Interviewer: The target is a putative Se/S carrier protein-like domain-containing protein from Clostridium, possibly just one domain of it. Its sequence is: MKFKYLVVLVSNNHSTLLYKNLLRKGCEIDLISAPSNISRGCAKAIRFNESDTAIVVQEIKNNKIIVKGIYRIVNENNSISYVPV

The starting binder is a nanobody: QLQLVESGGGLVQAGGSMRLSCAASGSFPIIEQGWHRQAPGKQRELVAAIVLGKISYDDSVKGRFTISRDNTKNTVYLQMNSLKVEDTAVYYCAREVLFGRRIREYWGQGTQVTVSS

Where does it sit?

Designer: On a largely hydrophobic site that includes target Y5, F48 and I70 in strands, helical T53, V57, I60 and K61, and loop residues E50, I66, V67 and V85. All three binding loops, CDR1 to CDR3, reach it. Numbering is sequential along each chain and follows no antibody scheme. Every structure and effect here comes from comparing computed interfaces, not from measurement.

Interviewer: With the start as the current lead, what does P29L+K54E+R101L do?

Designer: It is expected to reduce affinity. In the lead, binder P29 rests on target V85, K54 on target E50 and S51, and R101 on target V10, I66 and V67. The candidate cannot be placed reliably. A glutamate beside target E50 may be repelled, but no substitution can be singled out.

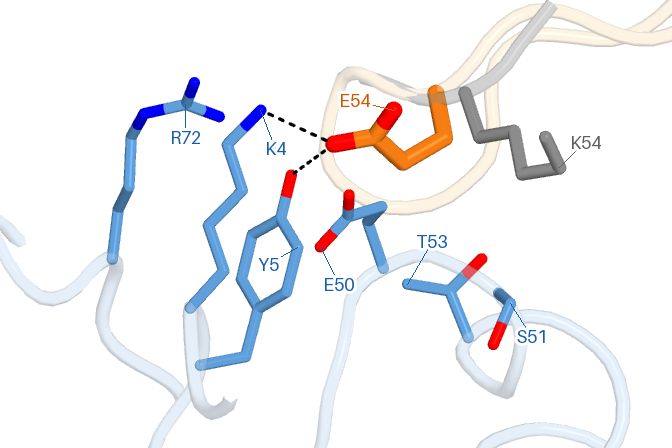
K54E near target E50, S51 and T53, with the old side chain gray, the new one orange and target residues blue. Dashes in these pictures mark polar contacts in a single prediction; a bond that most other predictions lack is treated as absent in the text.

Interviewer: And I30V+R102W+I103T?

Designer: That is a poorer predicted binder. Binder I30 grazes target V85, R102 lies against target I66, and I103 against target I60 and K61. The new contacts are uncertain. Threonine may cover the helix less well, though the bulky tryptophan could also matter.

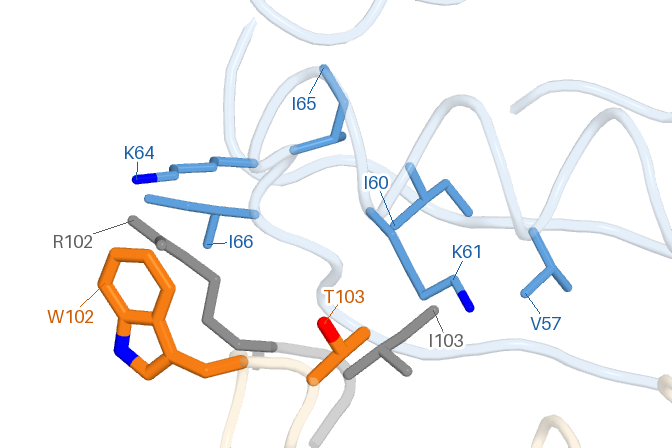
I103T and R102W with target I60, K61 and I66.

Interviewer: What about I30L+L52Y+E96R?

Designer: The calculation strongly disfavors it and finds no dependable binding arrangement. Binder L52, in CDR2, normally nestles among target Y5, F48, T53, V57, I70 and V85, while E96, in CDR3, forms a salt bridge with target K61. Tyrosine may crowd that pocket, and arginine would set one positive charge against another.

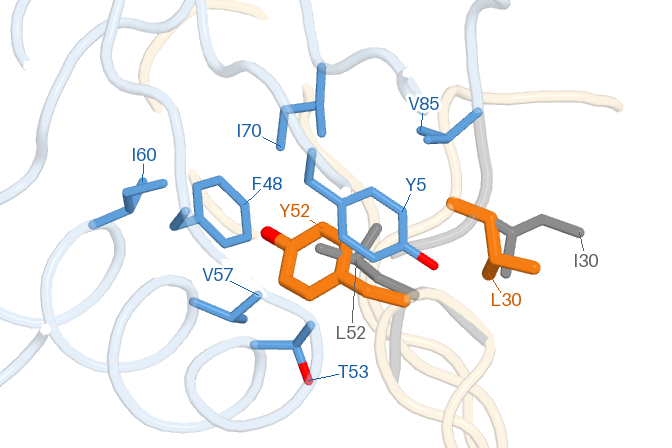
L52Y and I30L, laid onto the earlier pose, with target Y5, F48, I70 and V85.

Interviewer: How does L52P+R101K+R102K fare?

Designer: It is expected to hurt greatly, and its position on the target is unresolved. The backbone of binder L52 hydrogen-bonds to target Y5, and proline could distort that geometry. The two lysines keep the positive charges beside target I66, but their effects cannot be separated from the proline's.

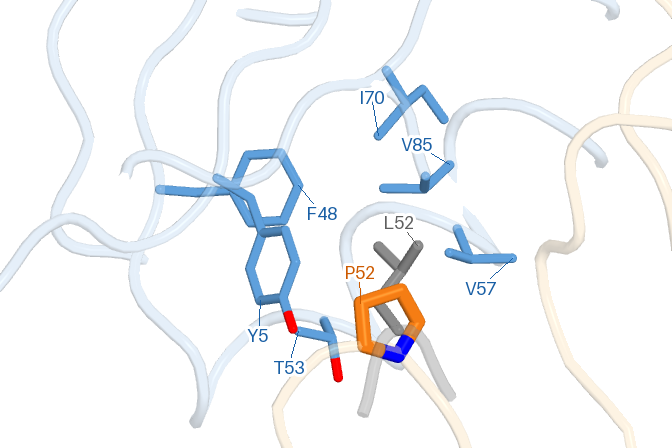
L52P, laid onto the earlier pose, with target Y5, F48 and T53.

Interviewer: What happens with E96D alone?

Designer: It is expected to enhance affinity greatly, and becomes the current lead. Aspartate keeps the salt bridge to target K61 with a side chain one carbon shorter. Binder E105 now bridges to that lysine too, while R101 loses its packing against target V67. Plausibly, the shorter acid lets the lysine settle between two negative partners.

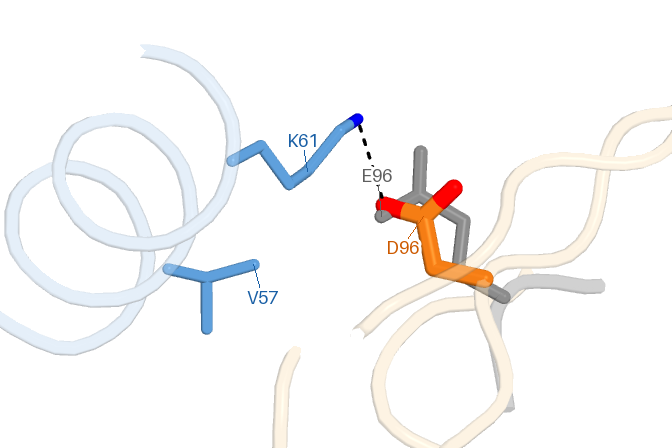
E96D with target V57 and K61.

Interviewer: On that background, what about G53I+K54S+I103F?

Designer: It is a much poorer predicted binder, despite new contacts. Binder I53 reaches target Y5 and E50, S54 hydrogen-bonds to target E50 and T53, and F103 extends to target V57 and I70. Binder E32 gains a salt bridge to target K61, but E105 loses its own, and the bond from binder L52 to target Y5 disappears. The added contacts may come at the cost of better ones.

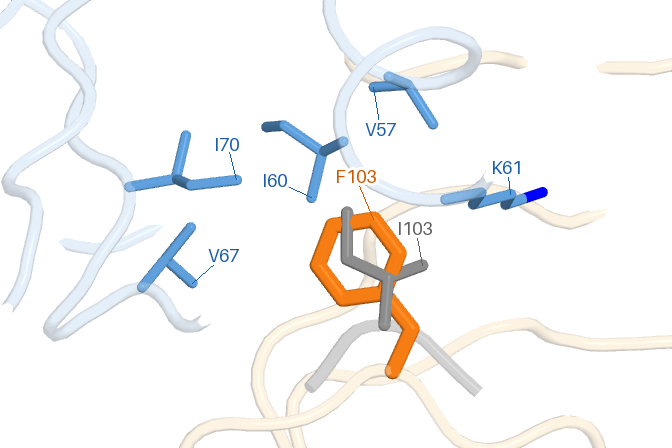
I103F with target V57, I60, K61 and I70.

Interviewer: And L52H?

Designer: Predicted affinity falls sharply. Leucine fills the pocket by target Y5, F48 and I70, whereas the histidine candidate has no trustworthy placement. As a lone substitution, it suggests that this hydrophobic pocket takes poorly to a polar ring.

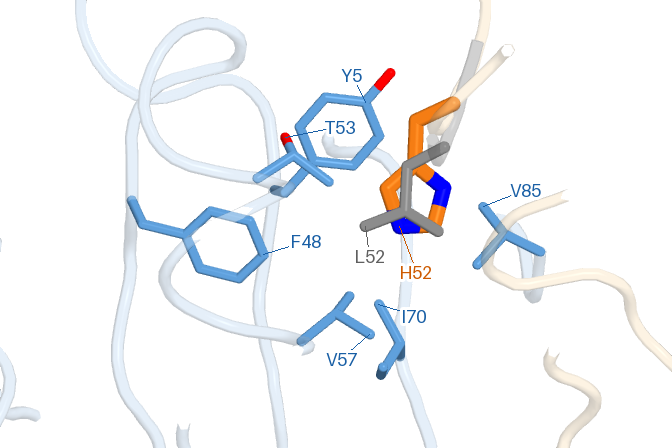
L52H with target Y5, F48, I70 and V85.

Interviewer: What does L52R+L98S+I103L do?

Designer: It is heavily disfavored, with no clear binding mode. Arginine would bring charge into the same pocket, serine would shrink the hydrophobic surface that binder L98 offers target V67, and leucine changes the shape facing target I60. Any of them could contribute.

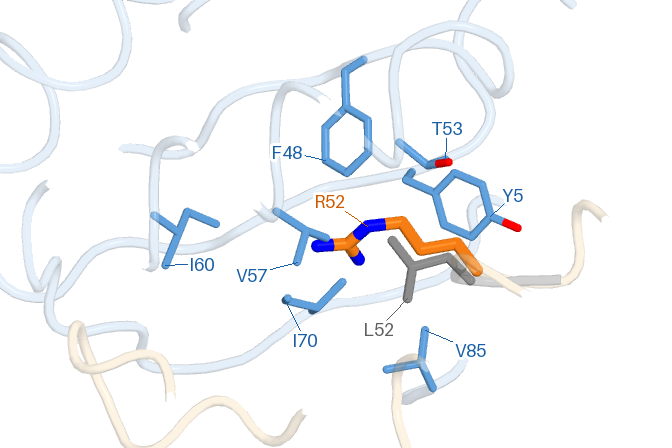
L52R, laid onto the earlier pose, with target Y5, F48, V57 and I70.

Interviewer: How about G53P?

Designer: It is expected to hurt a great deal. Glycine only brushes target Y5, while proline presses against target Y5 and E50. However, binder L52 loses its hydrogen bond to target Y5 and its contact with target I70, and K54 leaves target E50. Glycine probably allows a backbone shape that seats its neighbors.

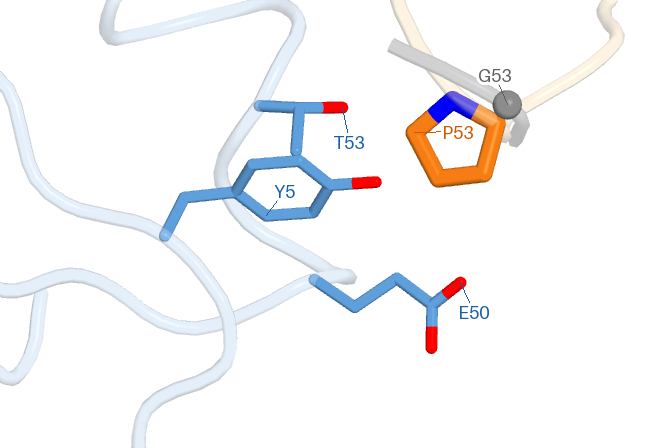
G53P with target Y5, E50 and T53.

Interviewer: And R101Y?

Designer: Predicted affinity is essentially unchanged, so the lead stays. Like arginine, tyrosine lies against target I66 and keeps a backbone-to-backbone hydrogen bond with target V67. That bond needs no particular side chain, which may explain the tolerance.

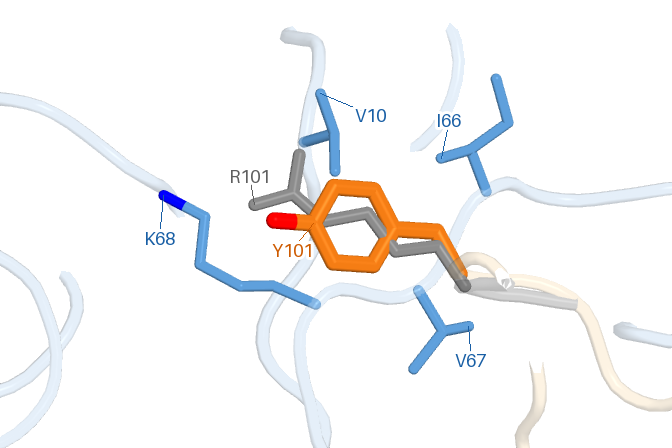
R101Y with target V10, I66 and V67.

Interviewer: What about L98E?

Designer: The calculation strongly disfavors it. Leucine in this CDR3 position covers target V67, and with glutamate no convincing complex emerges. The likely cost is putting a charge, which prefers water, against a nonpolar side chain.

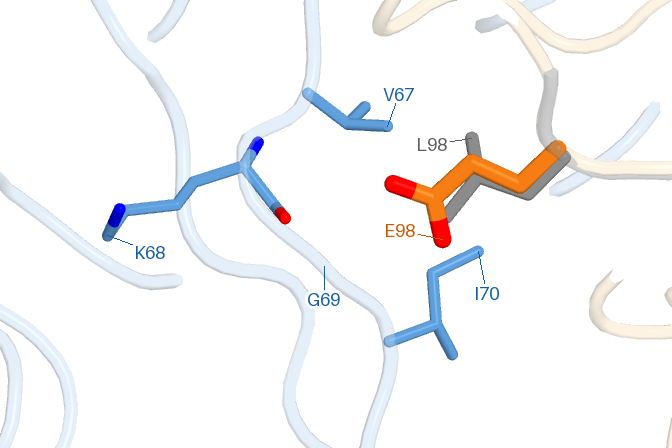
L98E with target V67, K68, G69 and I70.

Interviewer: How does K54S+L98A+E105D compare?

Designer: It is a far poorer predicted binder. The substitutions alter the partners of target E50, V67 and K61, respectively, and the resulting contacts cannot be read reliably. Alanine may be too small to cover the valine, and aspartate too short to reach the lysine, but neither is isolated here.

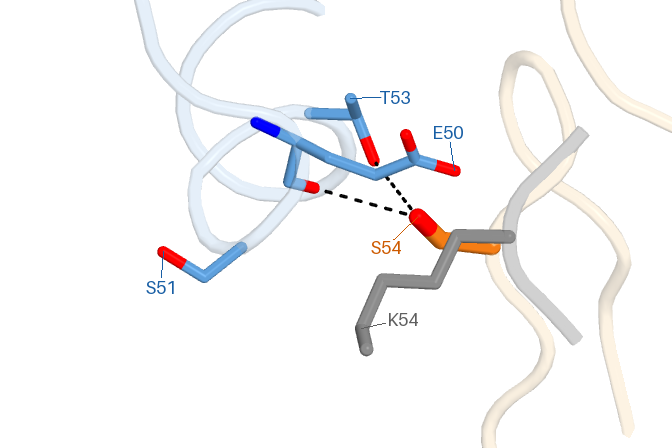
K54S with target E50, S51 and T53.

Interviewer: What does L52I do?

Designer: It is expected to reduce affinity. Isoleucine keeps the hydrogen bond to target Y5 and most of the pocket contacts, but trades target I70 for V57. The salt bridge from binder E105 to target K61 also goes. Since the two side chains are isomers, shape seems to matter as well as hydrophobicity.

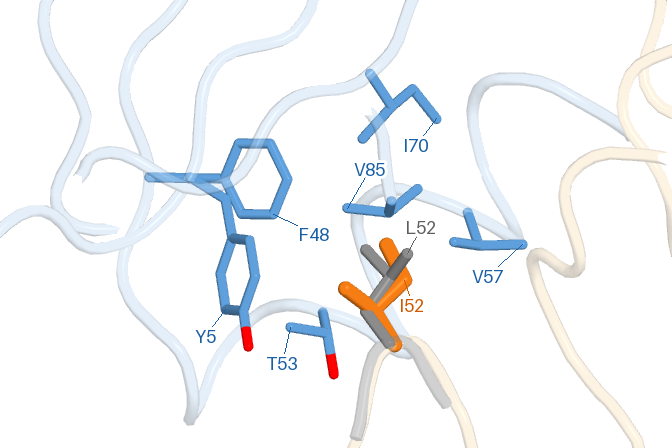
L52I with target Y5, F48, V57 and I70.

Interviewer: And D96Q+L98P+I103M?

Designer: Expected affinity drops steeply, and the binding geometry is uncertain. Glutamine removes the charge that binder D96 offers target K61, proline may bend CDR3 beside target V67, and methionine reshapes the contact with target I60. Their shares of the loss are unknown.

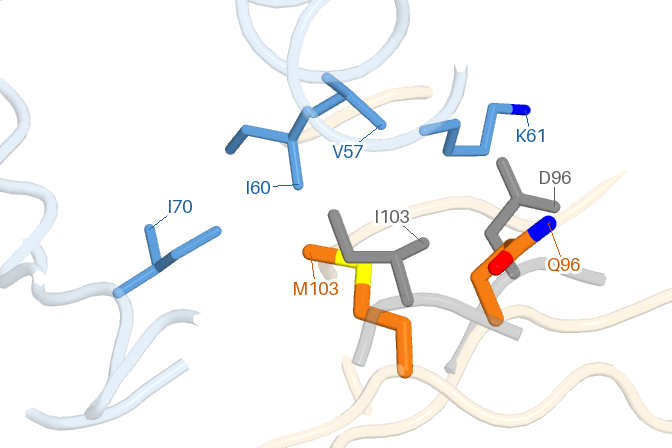
I103M and D96Q with target V57, I60 and K61.

Interviewer: What happens with I30E?

Designer: It is strongly disfavored. The CDR1 isoleucine only skims target V85, and glutamate makes no lasting contact, so the contacts do not explain the result. Perhaps isoleucine supports the binder's own loop.

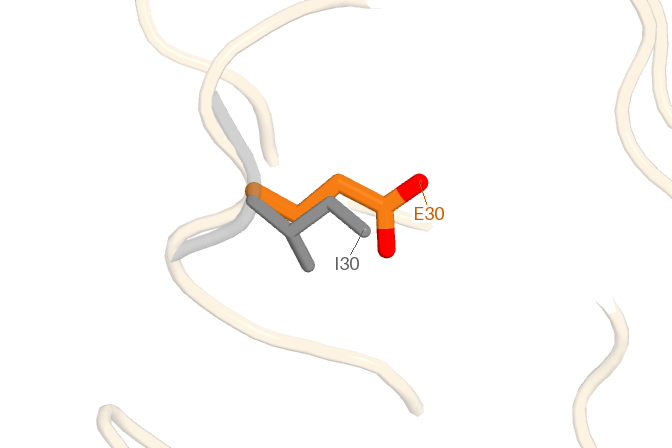
I30E, with no target residue close enough to be drawn.

Interviewer: How about K54G?

Designer: It is expected to hurt. Lysine's packing against target E50 gives way to a backbone hydrogen bond. The bond to target Y5 shifts from binder L52 to G53, and binder E105 loses its salt bridge. A second consecutive glycine may let CDR2 settle differently.

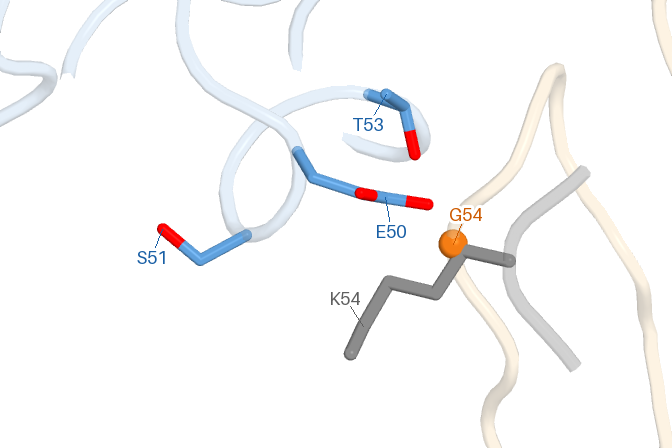
K54G with target E50, S51 and T53.

Interviewer: What about R101L alone?

Designer: The calculation rates it about level with the lead, which stays. Leucine keeps the contact with target I66 and the backbone bond to target V67, and adds packing against that valine without evident benefit. This hints that the loss with P29L+K54E+R101L comes from the other substitutions, although the background differs.

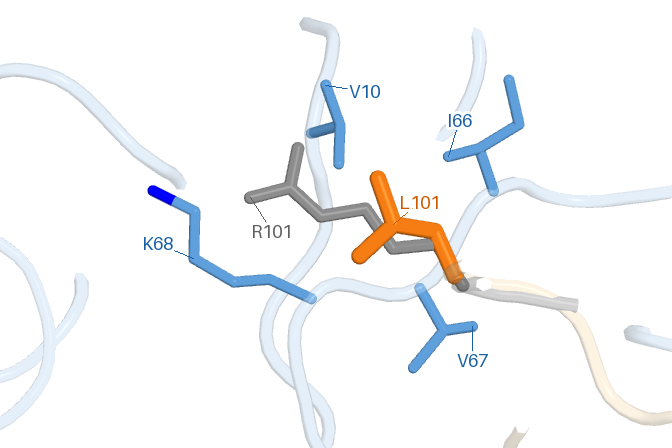
R101L with target V10, I66 and V67.

Interviewer: And R101M?

Designer: It is a better predicted binder, and joins E96D in the current lead. Methionine keeps the backbone bond and lies against both target I66 and V67, where arginine covers only the former. Leucine makes the same contacts, so they alone do not explain the gain. A flexible, unbranched nonpolar chain may fit more comfortably.

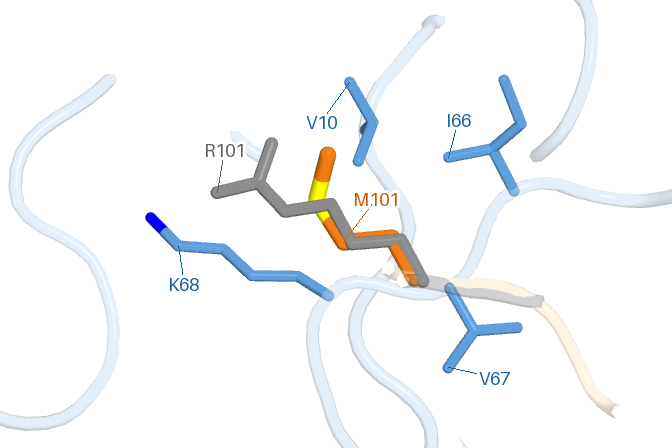
R101M with target V10, I66 and V67.

Interviewer: What does E32Y+Q33D+G100R do?

Designer: The calculation favors it, and all three substitutions enter the current lead. Binder E32 only grazes target V57 and K61, none of the new residues touches the target consistently, and binder K54 loses contact with target S51. The contacts leave the gain unexplained. Loop shape or overall charge may be involved, and no single substitution can take the credit.

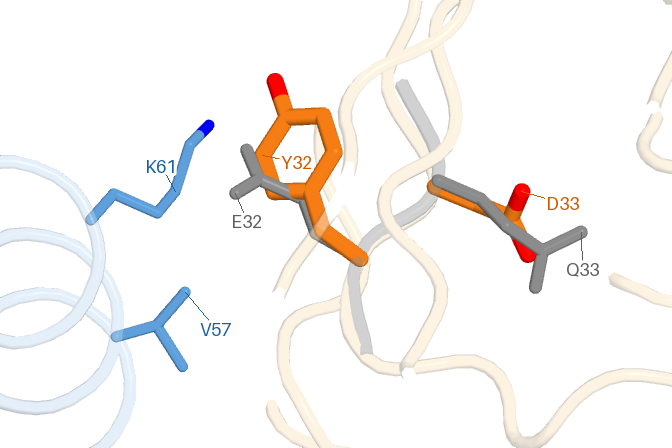
E32Y and Q33D with target V57 and K61.

Interviewer: Which candidate ranks highest overall?

Designer: The one carrying E32Y+Q33D+E96D+G100R+R101M. It is a far better predicted binder than the start, with a confidently modelled interface. Its sequence is: QLQLVESGGGLVQAGGSMRLSCAASGSFPIIYDGWHRQAPGKQRELVAAIVLGKISYDDSVKGRFTISRDNTKNTVYLQMNSLKVEDTAVYYCARDVLFRMRIREYWGQGTQVTVSS

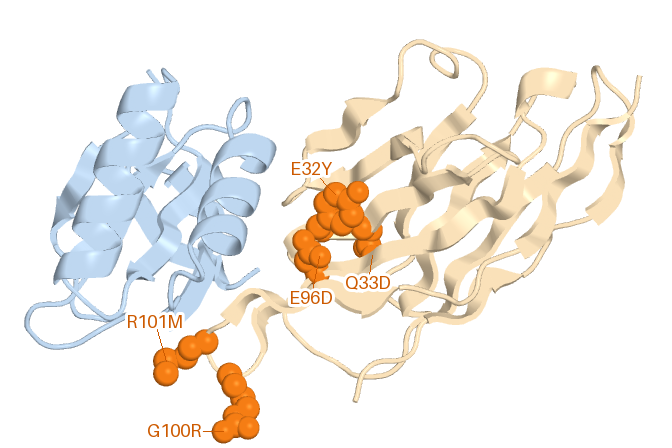
The whole final complex, with the target pale blue, the binder pale orange and side chains that differ from the start as orange spheres.

Interviewer: So what does this target want from a binder?

Designer: In CDR2, the predictions favor leucine at 52, filling the pocket around target Y5, F48 and I70 while its backbone bonds to that tyrosine. They prefer glycine at 53 and lysine at 54 to the alternatives seen. Binder V51 and I31 rest on the target helix and P29 on target V85, though none is varied alone.

In CDR3, they favor aspartate at 96, sharing target K61 with binder E105. Around that charged cluster they favor nonpolar side chains: binder L98 on target V67, I103 on target I60 and K61, and M101 on target I66 and V67. Position 101 keeps its backbone bond with several side chains, but methionine ranks best. The substitutions at 32, 33 and 100 are supported only as a group.

The predictions argue against histidine or even isoleucine at binder position 52, proline at 53, glycine at 54, and glutamate at 30 or 98. They also caution against gaining contacts at the expense of the hydrogen bond from binder L52 to target Y5 or the salt bridge from binder E105 to target K61.